# Substitutions in a minibinder against a fungal COQ10 START domain

The target is the coenzyme Q-binding protein COQ10 START domain-containing protein from Aspergillaceae, possibly just one domain of it.

Target sequence: MIETQVEIAAPPSKVREVLLDFSKYPEWHVSTFHLLKAKNSTKTLATLIPGDVICCGIDGMKFDAKITENSENLFQWQGPPVAGLVAGLHSFYILSTKDGSATILKQTEEFTGALAFLMGPSLLGRKLVGQYRRFNADLKRRVEELESKDGTAAGAYNT

The binder is an 84-residue miniprotein with three helices facing the target.

Starting binder: YRPVTNYEGLSPDERRRVRRDLAAELERRIFRYLDRVADEAGLTPARVAEYKRRATAATAALARNEGLTNFAVRVIQRMKPSQD

Here is the predicted structure of the unmutated complex.
């Protein structure tokens, strides 16, 4: 299992909004996650429900996955079960800190199948750990930049 | 190893041969990978042998499954020869 996390100085709803707006990804993240799109053209990432299909492009691989959860605190998909060799359950947990002013973003992937043992964090999964940590850092930077602007505008308005 | 450039245009017999060859190449690369990283990854010889047996069983299924071939082609294409 791969498990990474970062603390983001913004409410969970802001983190989720930025995470699910793939149209803006080229402004802040252009590496590992190069496609995230609802297969049904009438839906957005935010409107996907369990059983819906998400088209993924991750680290040069494109595949269709099934949404398993899409709530205010979890965005999760099940990658395709490729003949029992490897299938990944990819999760973005969007968890509030105790006071609600910050977010713990936890990105995990659980691998199943006959070759899942190769995806351990000391084996092939080591590259994925680095890539997911980079994504977490990019998302943190983007969200905190946006929150700083909103806080500046909100502060000016309030004063 | 050189990936097939037109897999979908091959006959069923040719596709089956390609799948068998990809399975053998993937198994060989997994074995070399495990041997190369065993010490750094803290793998005992018994654990390496177990992983190799599981790799053999898993890659044998590749030759029988059309959908798995697309995944294996992508994996092998990402593994440069210097990764051996």
């Amino acid at each position: 299992m791969i498990e990474t996390q970062v603390e983001i100085a913004a409410p969970p709803s802001k983190v989720r909004e930025v995470l699910l707006d793939f149209s803006k990804y080229p402004e802040w993240h252009v590496s590992t996650f190069h496609l995230l799109k609802a297969k049904n053209s009438t839906k957005t990432l935010a409107t996907l429900i369990p059983g819906d299909v998400i088209c993924c492009g991750i680290d040069g691989m494109k595949f269709d996955a099934k949404i398993t959860e899409n709530s205010e605190n979890l965005f999760q998909w099940q990658g395709p079960p490729v003949a029992g060799l490897v299938a990944g359950l990819h999760s973005f947990y969007i968890l509030s800190t105790k006071d609600g002013s910050a977010t713990i973003l936890k990105q995990t992937e659980e691998f199943t199948g006959a070759l899942a043992f190769l995806m351990g964090p000391s084996l092939l999964g080591r590259k994925l750990v680095g890539q997911y940590r980079r994504f977490n850092a990019d998302l943190k930077r983007r969200v905190e930049e946006l929150e700083s602007k909103d806080g500046t505008a909100a502060g000016a308005y309030n004063t | 190893y050189r990936p097939v450039t037109n897999y979908e245009g091959l006959s069923p017999d040719e596709r089956r041969r390609v799948r068998r060859d990809l399975a053998a190449e993937l198994e060989r690369r997994i074995f070399r990978y495990l041997d190369r990283v065993a010490d750094e990854a803290g793998l005992t010889p018994a654990r390496v042998a177990e992983y190799k047996r599981r790799a053999t069983a898993a890659t044998a299924a590749l030759a029988r499954n059309e959908g798995l071939t697309n995944f294996a082609v992508r994996v092998i294409q990402r593994m440069k020869p210097s990764q051996d």

The site on the target is largely hydrophobic. It takes in Asp59 to Phe63, a loop from Pro80 to Leu85, and helical and loop residues from Ala114 to Arg126.

All structures and outcomes here come from a computational model, not from measurement, and real binding may differ. Each step modifies the current lead, the best design so far, and is compared with it.

## Step 1: Ser82Ala

Binder Ser82, in helix 3, has no stable contact with the target. Does Ser82Ala make the binder less effective?

Prediction: No, it is about equally effective. Alanine also lacks a lasting contact, although binder Ala41 now meets target Ser122. The hydroxyl seems dispensable, and the starting design remains the current lead.

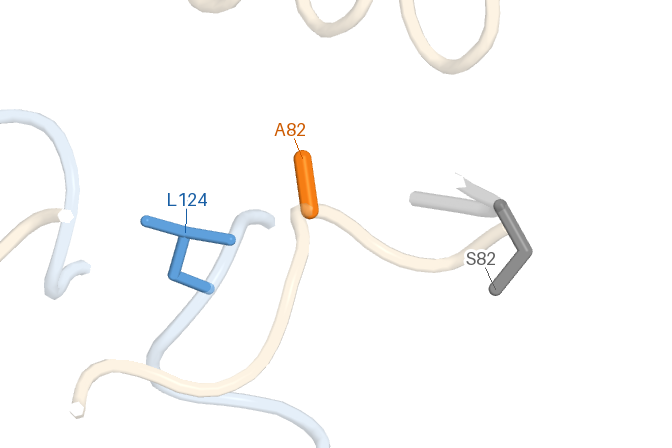
Ser82Ala near target Leu124, with the old binder overlaid on the new pose, the old side chain gray, the new one orange and the target blue. Here and below, any dashes link polar atoms that lie close in one sampled model; the discussion ignores those that don't recur across predictions.

## Step 2: Tyr51Trp

Binder Tyr51, in helix 2, rests against target Phe117. How does affinity change with Tyr51Trp?

Prediction: Affinity falls. Tryptophan keeps the Phe117 contact and also reaches target Leu123, so the contacts alone do not explain the loss. The larger ring may fit less comfortably. Tyr51 stays.

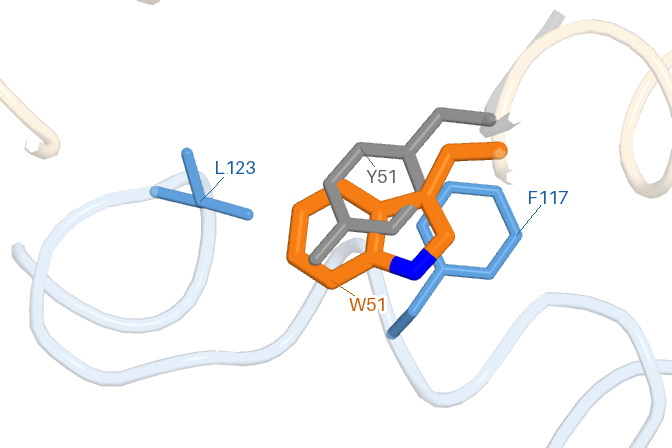
Tyr51Trp with target Phe117 and Leu123.

## Step 3: Ile30Lys

Binder Ile30, in helix 1, nestles against target Leu115 and Leu118. Say we introduce Ile30Lys: gain, loss or no real change in binding?

Prediction: A large loss. The model cannot place this binder reliably. A charged side chain is probably costly to bury against leucines, which offer it no polar partner. Ile30 is retained.

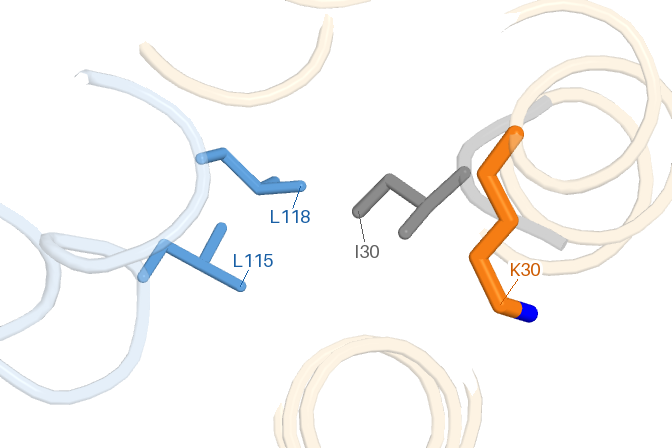
Ile30Lys with target Leu115 and Leu118.

## Step 4: Arg78Tyr

Binder Arg78, in helix 3, forms a salt bridge with target Asp59. After Arg78Tyr, how well does the binder bind?

Prediction: Probably about as well as before. Tyrosine gives up the salt bridge and lies against target Leu124, while binder Ala41 meets target Ser122. The new packing may offset the lost charge pair, or the pair may contribute little. The current lead keeps Arg78.

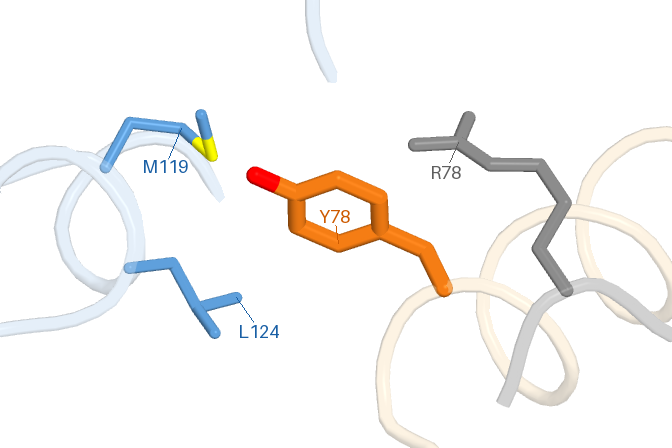
Arg78Tyr with target Met119 and Leu124, the old binder overlaid on the new pose.

## Step 5: Tyr51Thr and Arg54Leu

Binder Tyr51 and Arg54, both in helix 2, press on target Phe117. Do Tyr51Thr and Arg54Leu together make the binder less effective?

Prediction: Yes, far less effective, with no dependable bound arrangement. Both replacements are shorter and may leave Phe117 poorly covered, but their effects cannot be separated. Neither is kept.

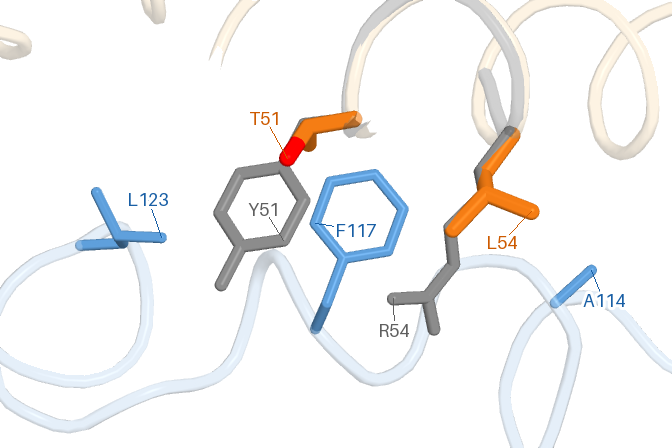
Tyr51Thr and Arg54Leu with target Ala114, Phe117 and Leu123, the variant overlaid on the earlier pose.

## Step 6: Ile30Asn and Tyr33Ala

In helix 1, binder Ile30 contacts target Leu115 and Leu118. Binder Tyr33 lies against target Leu123 and Leu124 and hydrogen-bonds to their backbone. What happens to affinity with Ile30Asn and Tyr33Ala?

Prediction: Affinity falls sharply, and the binder's placement becomes uncertain. Asparagine brings a polar group to a greasy patch, while alanine removes a ring and its hydroxyl. Either or both could be responsible, and the pair is dropped.

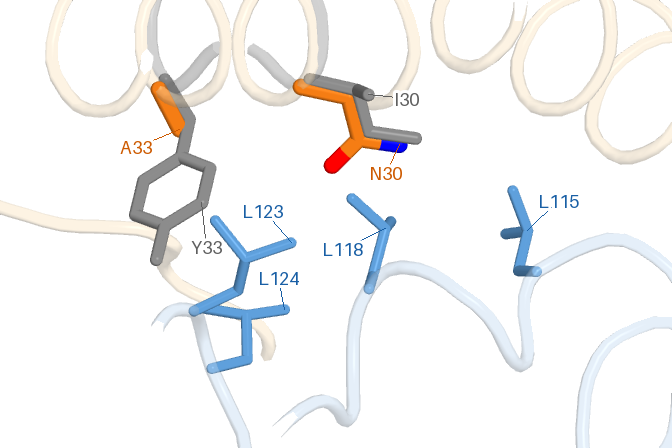
Ile30Asn and Tyr33Ala with target Leu115, Leu118, Leu123 and Leu124, the variant overlaid on the earlier pose.

## Step 7: Leu34Gly and Arg74Ala

Binder Leu34, in helix 1, only grazes target Leu118, and binder Arg74, in helix 3, has no consistent target contact. Say we make Leu34Gly and Arg74Ala: gain, loss or no real change?

Prediction: A large loss, with no convincing complex. Such sparse contacts do not explain it. Glycine tends to destabilize helices and could loosen the binder's fold, though neither substitution is tested alone. The current lead is unchanged.

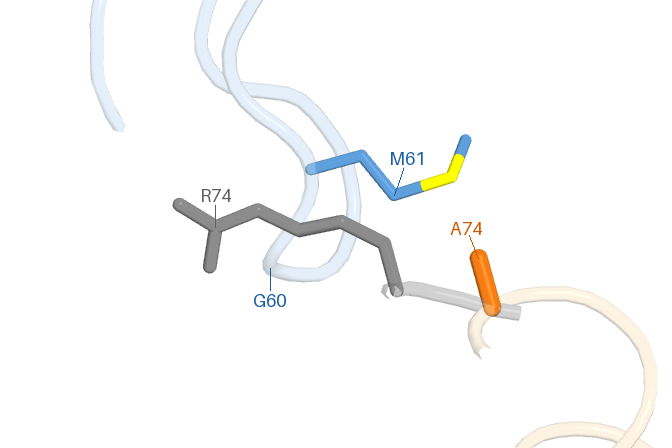
Arg74Ala with target Gly60 and Met61.

## Step 8: Tyr51Ile and Leu68Met

Binder Tyr51 contacts target Phe117 from helix 2, and binder Leu68, in a loop, contacts target Ala83 and Leu85. After Tyr51Ile and Leu68Met, how well does the binder bind?

Prediction: Probably far less well, as the model finds no trustworthy way to dock it. Both replacements are hydrophobic, so shape may matter here, although the loss cannot be pinned on either. Both are discarded.

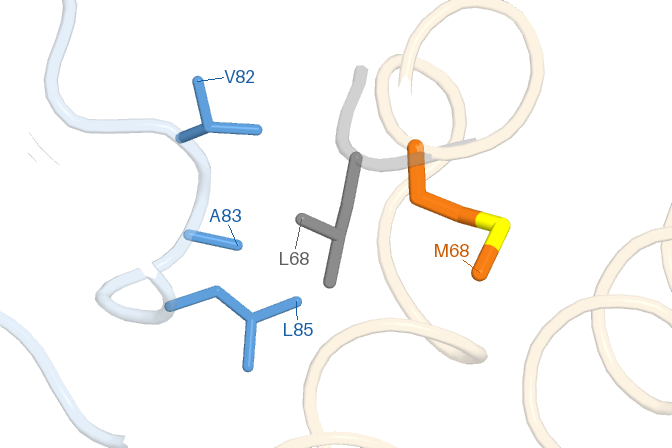
Leu68Met with target Val82, Ala83 and Leu85, the variant overlaid on the earlier pose.

## Step 9: Tyr33Thr

Binder Tyr33, in helix 1, packs against target Leu123 and Leu124 and hydrogen-bonds to their backbone. Does Tyr33Thr make the binder less effective?

Prediction: No, more effective. Threonine holds no stable contact, but binder Phe71 gains target Pro80, and binder Ile76 gains target Val82 and Leu85. Binder Leu68 loses target Ala83. In this background, the smaller residue may let helix 3 settle against the target loop. This variant becomes the current lead.

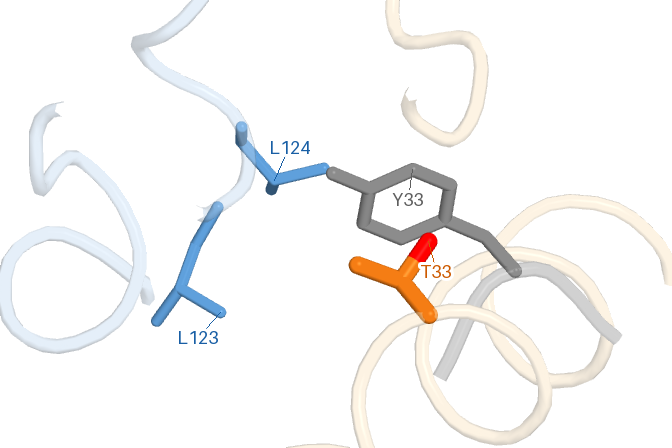
Tyr33Thr with target Leu123 and Leu124.

## Step 10: Leu62Val

Binder Leu62, in helix 2, lightly brushes target Ala83 and Leu85. How does affinity respond to Leu62Val?

Prediction: Affinity falls steeply, and no reliable complex emerges. The light contacts hardly account for this. Valine is shorter and less suited to helices, so it may disturb the binder's own packing. Leu62 stays.

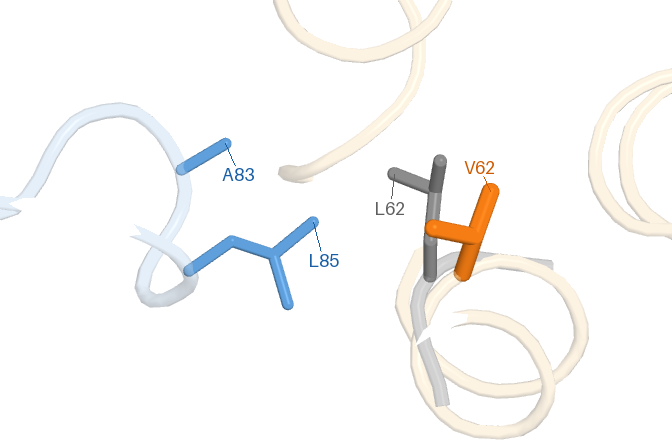
Leu62Val with target Ala83 and Leu85.

## Step 11: Ala72His and Ser82Ala

In helix 3, binder Ala72 just reaches target Val82 and Ala83, while binder Ser82 has no lasting contact. Say we combine Ala72His and Ser82Ala: gain, loss or no real change?

Prediction: A gain. His72 packs against target Val82 and Ala83, and binder Ala82 skims target Leu123 and Leu124. The histidine ring plausibly fills space that a methyl group leaves open. Ser82Ala alone changes little in step 1, which points toward histidine, but that comparison uses a different background. Both substitutions join the current lead.

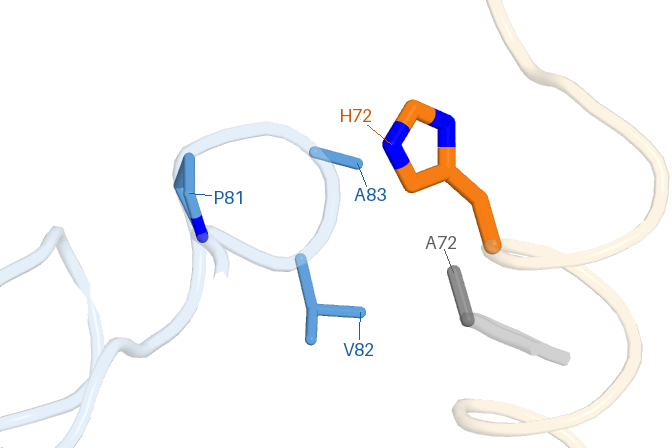
Ala72His with target Pro81, Val82 and Ala83.

## Step 12: Glu40Asp

Binder Glu40, in helix 1, forms a salt bridge with target Arg126. After Glu40Asp, how well does the binder bind?

Prediction: Probably about as well as before. The shorter aspartate keeps the charge but hardly reaches Arg126, suggesting that a close salt bridge adds little here. Glu40 remains.

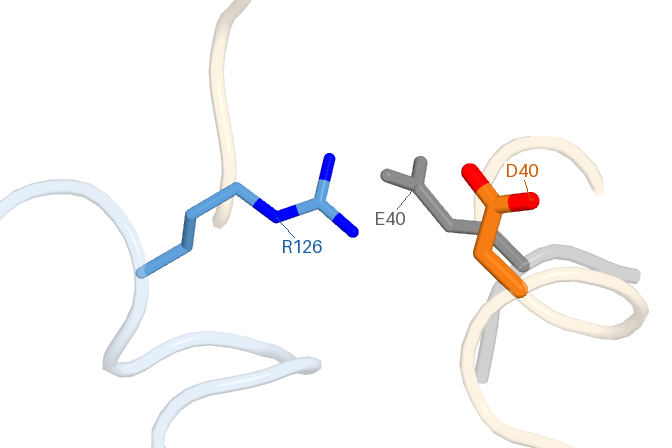
Glu40Asp with target Arg126.

## Step 13: Ile30Trp and His72Leu

Binder Ile30, in helix 1, contacts target Leu115 and Leu118, and binder His72, in helix 3, contacts target Val82 and Ala83. Do Ile30Trp and His72Leu make the binder less effective?

Prediction: Yes, much less effective, and its position on the target is unresolved. Tryptophan may crowd the leucines, and Leu72 may fit the loop less well than a flat ring. Their contributions are unknown, and neither is carried forward.

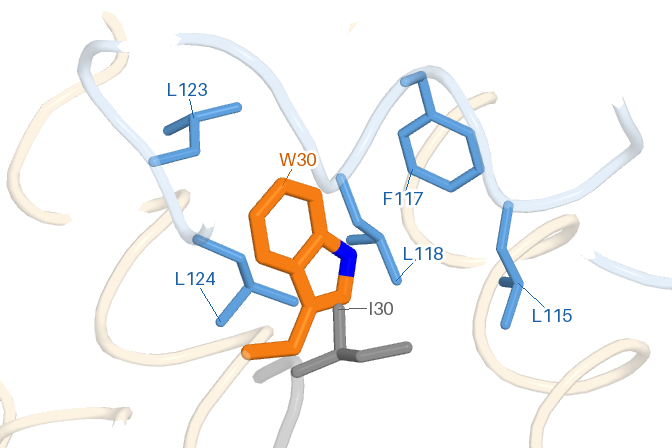
Ile30Trp with target Leu115, Phe117, Leu118, Leu123 and Leu124.

## Step 14: Gln83Met

Binder Gln83, at the end of helix 3, makes no persistent target contact. What does Gln83Met do to affinity?

Prediction: Affinity holds about steady. Methionine finds no regular partner either, and binder Leu62 loses its contact with target Leu85. A hydrophobic side chain seems to offer little without a surface to rest on. The current lead keeps Gln83.

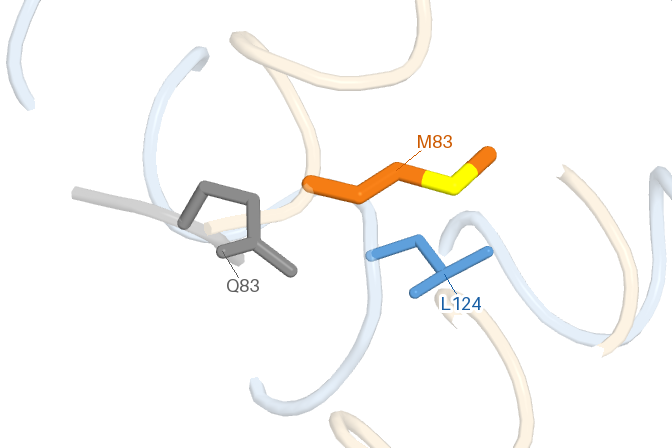
Gln83Met near target Leu124, the old binder overlaid on the new pose.

## Step 15: Thr33Tyr and Gln83Met

In the current lead, binder Thr33 in helix 1 now touches target Leu124, while binder Gln83 in helix 3 has no stable contact. Say we introduce Thr33Tyr and Gln83Met: gain, loss or no real change?

Prediction: A gain. Tyr33 packs against target Leu123 and Leu124 and hydrogen-bonds to the Leu124 backbone, and Met83 also rests on Leu124. Binder Phe71 gains target Val82, while binder Tyr51, Val75 and Ile76 lose contacts with target Leu118, Met61 and Val82, respectively.

Gln83Met alone changes little in step 14, so tyrosine appears necessary for the gain, perhaps by sharing Leu124 with methionine. Given step 9, the preferred residue at position 33 seems to depend on the rest of the binder. Both substitutions are kept.

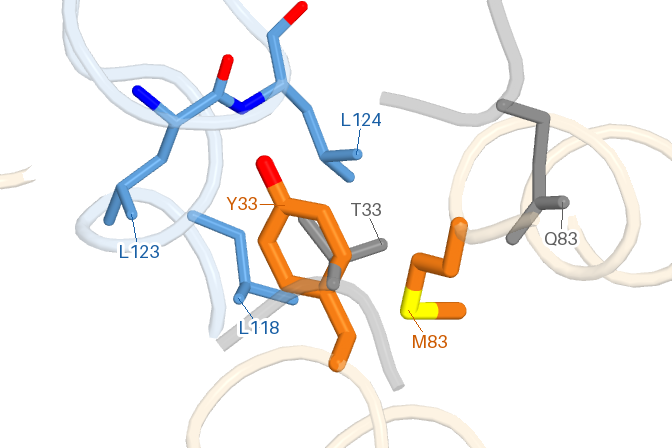
Thr33Tyr and Gln83Met with target Leu118, Leu123 and Leu124.

## The resulting design

The step 15 design is the best overall, with a confidently modelled interface and far better predicted binding than the start. It carries Ala72His, Ser82Ala and Gln83Met, with position 33 back to tyrosine.

Final binder: YRPVTNYEGLSPDERRRVRRDLAAELERRIFRYLDRVADEAGLTPARVAEYKRRATAATAALARNEGLTNFHVRVIQRMKPAMD

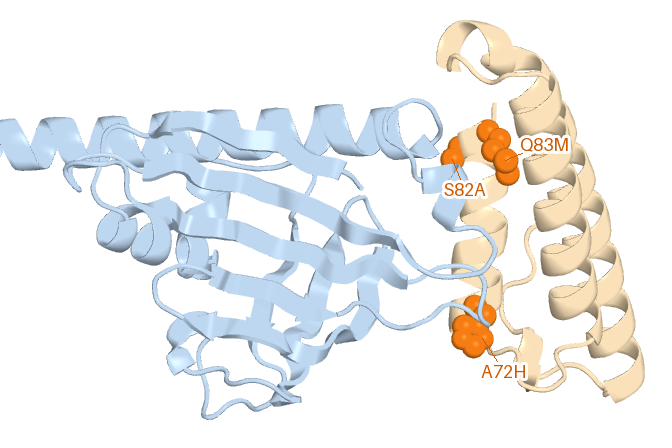
The final complex, with the target pale blue, the binder pale orange and side chains that differ from the start as orange spheres.

## What this target wants from a binder

The predictions favor close, mostly hydrophobic packing from all three helices. In helix 1, they favor a medium-sized nonpolar residue, Ile30, against target Leu115 and Leu118. Tyr33 supplies a ring and a backbone hydrogen bond at target Leu124, and is preferred when His72, Ala82 and Met83 are present.

In helix 2, binder Tyr51 and the long Arg54 cover target Phe117, the small Ala58 meets target Ala114 and Leu115, and Leu62 meets target Leu85. In helix 3, the rings of binder Phe71 and His72, with the nonpolar Val75 and Ile76, cover the target loop from Pro80 to Leu85. Binder Phe71, Arg74 and Arg78 also contact target Met61, and binder Met83 contacts target Leu124. The starting salt bridges from binder positions 40 and 78 appear individually dispensable.

The predictions argue against lysine at binder position 30, tryptophan at 51 and valine at 62. Other replacements at 30 and 51, and glycine at 34, also fare badly in the model, though only in paired substitutions that leave the cause uncertain.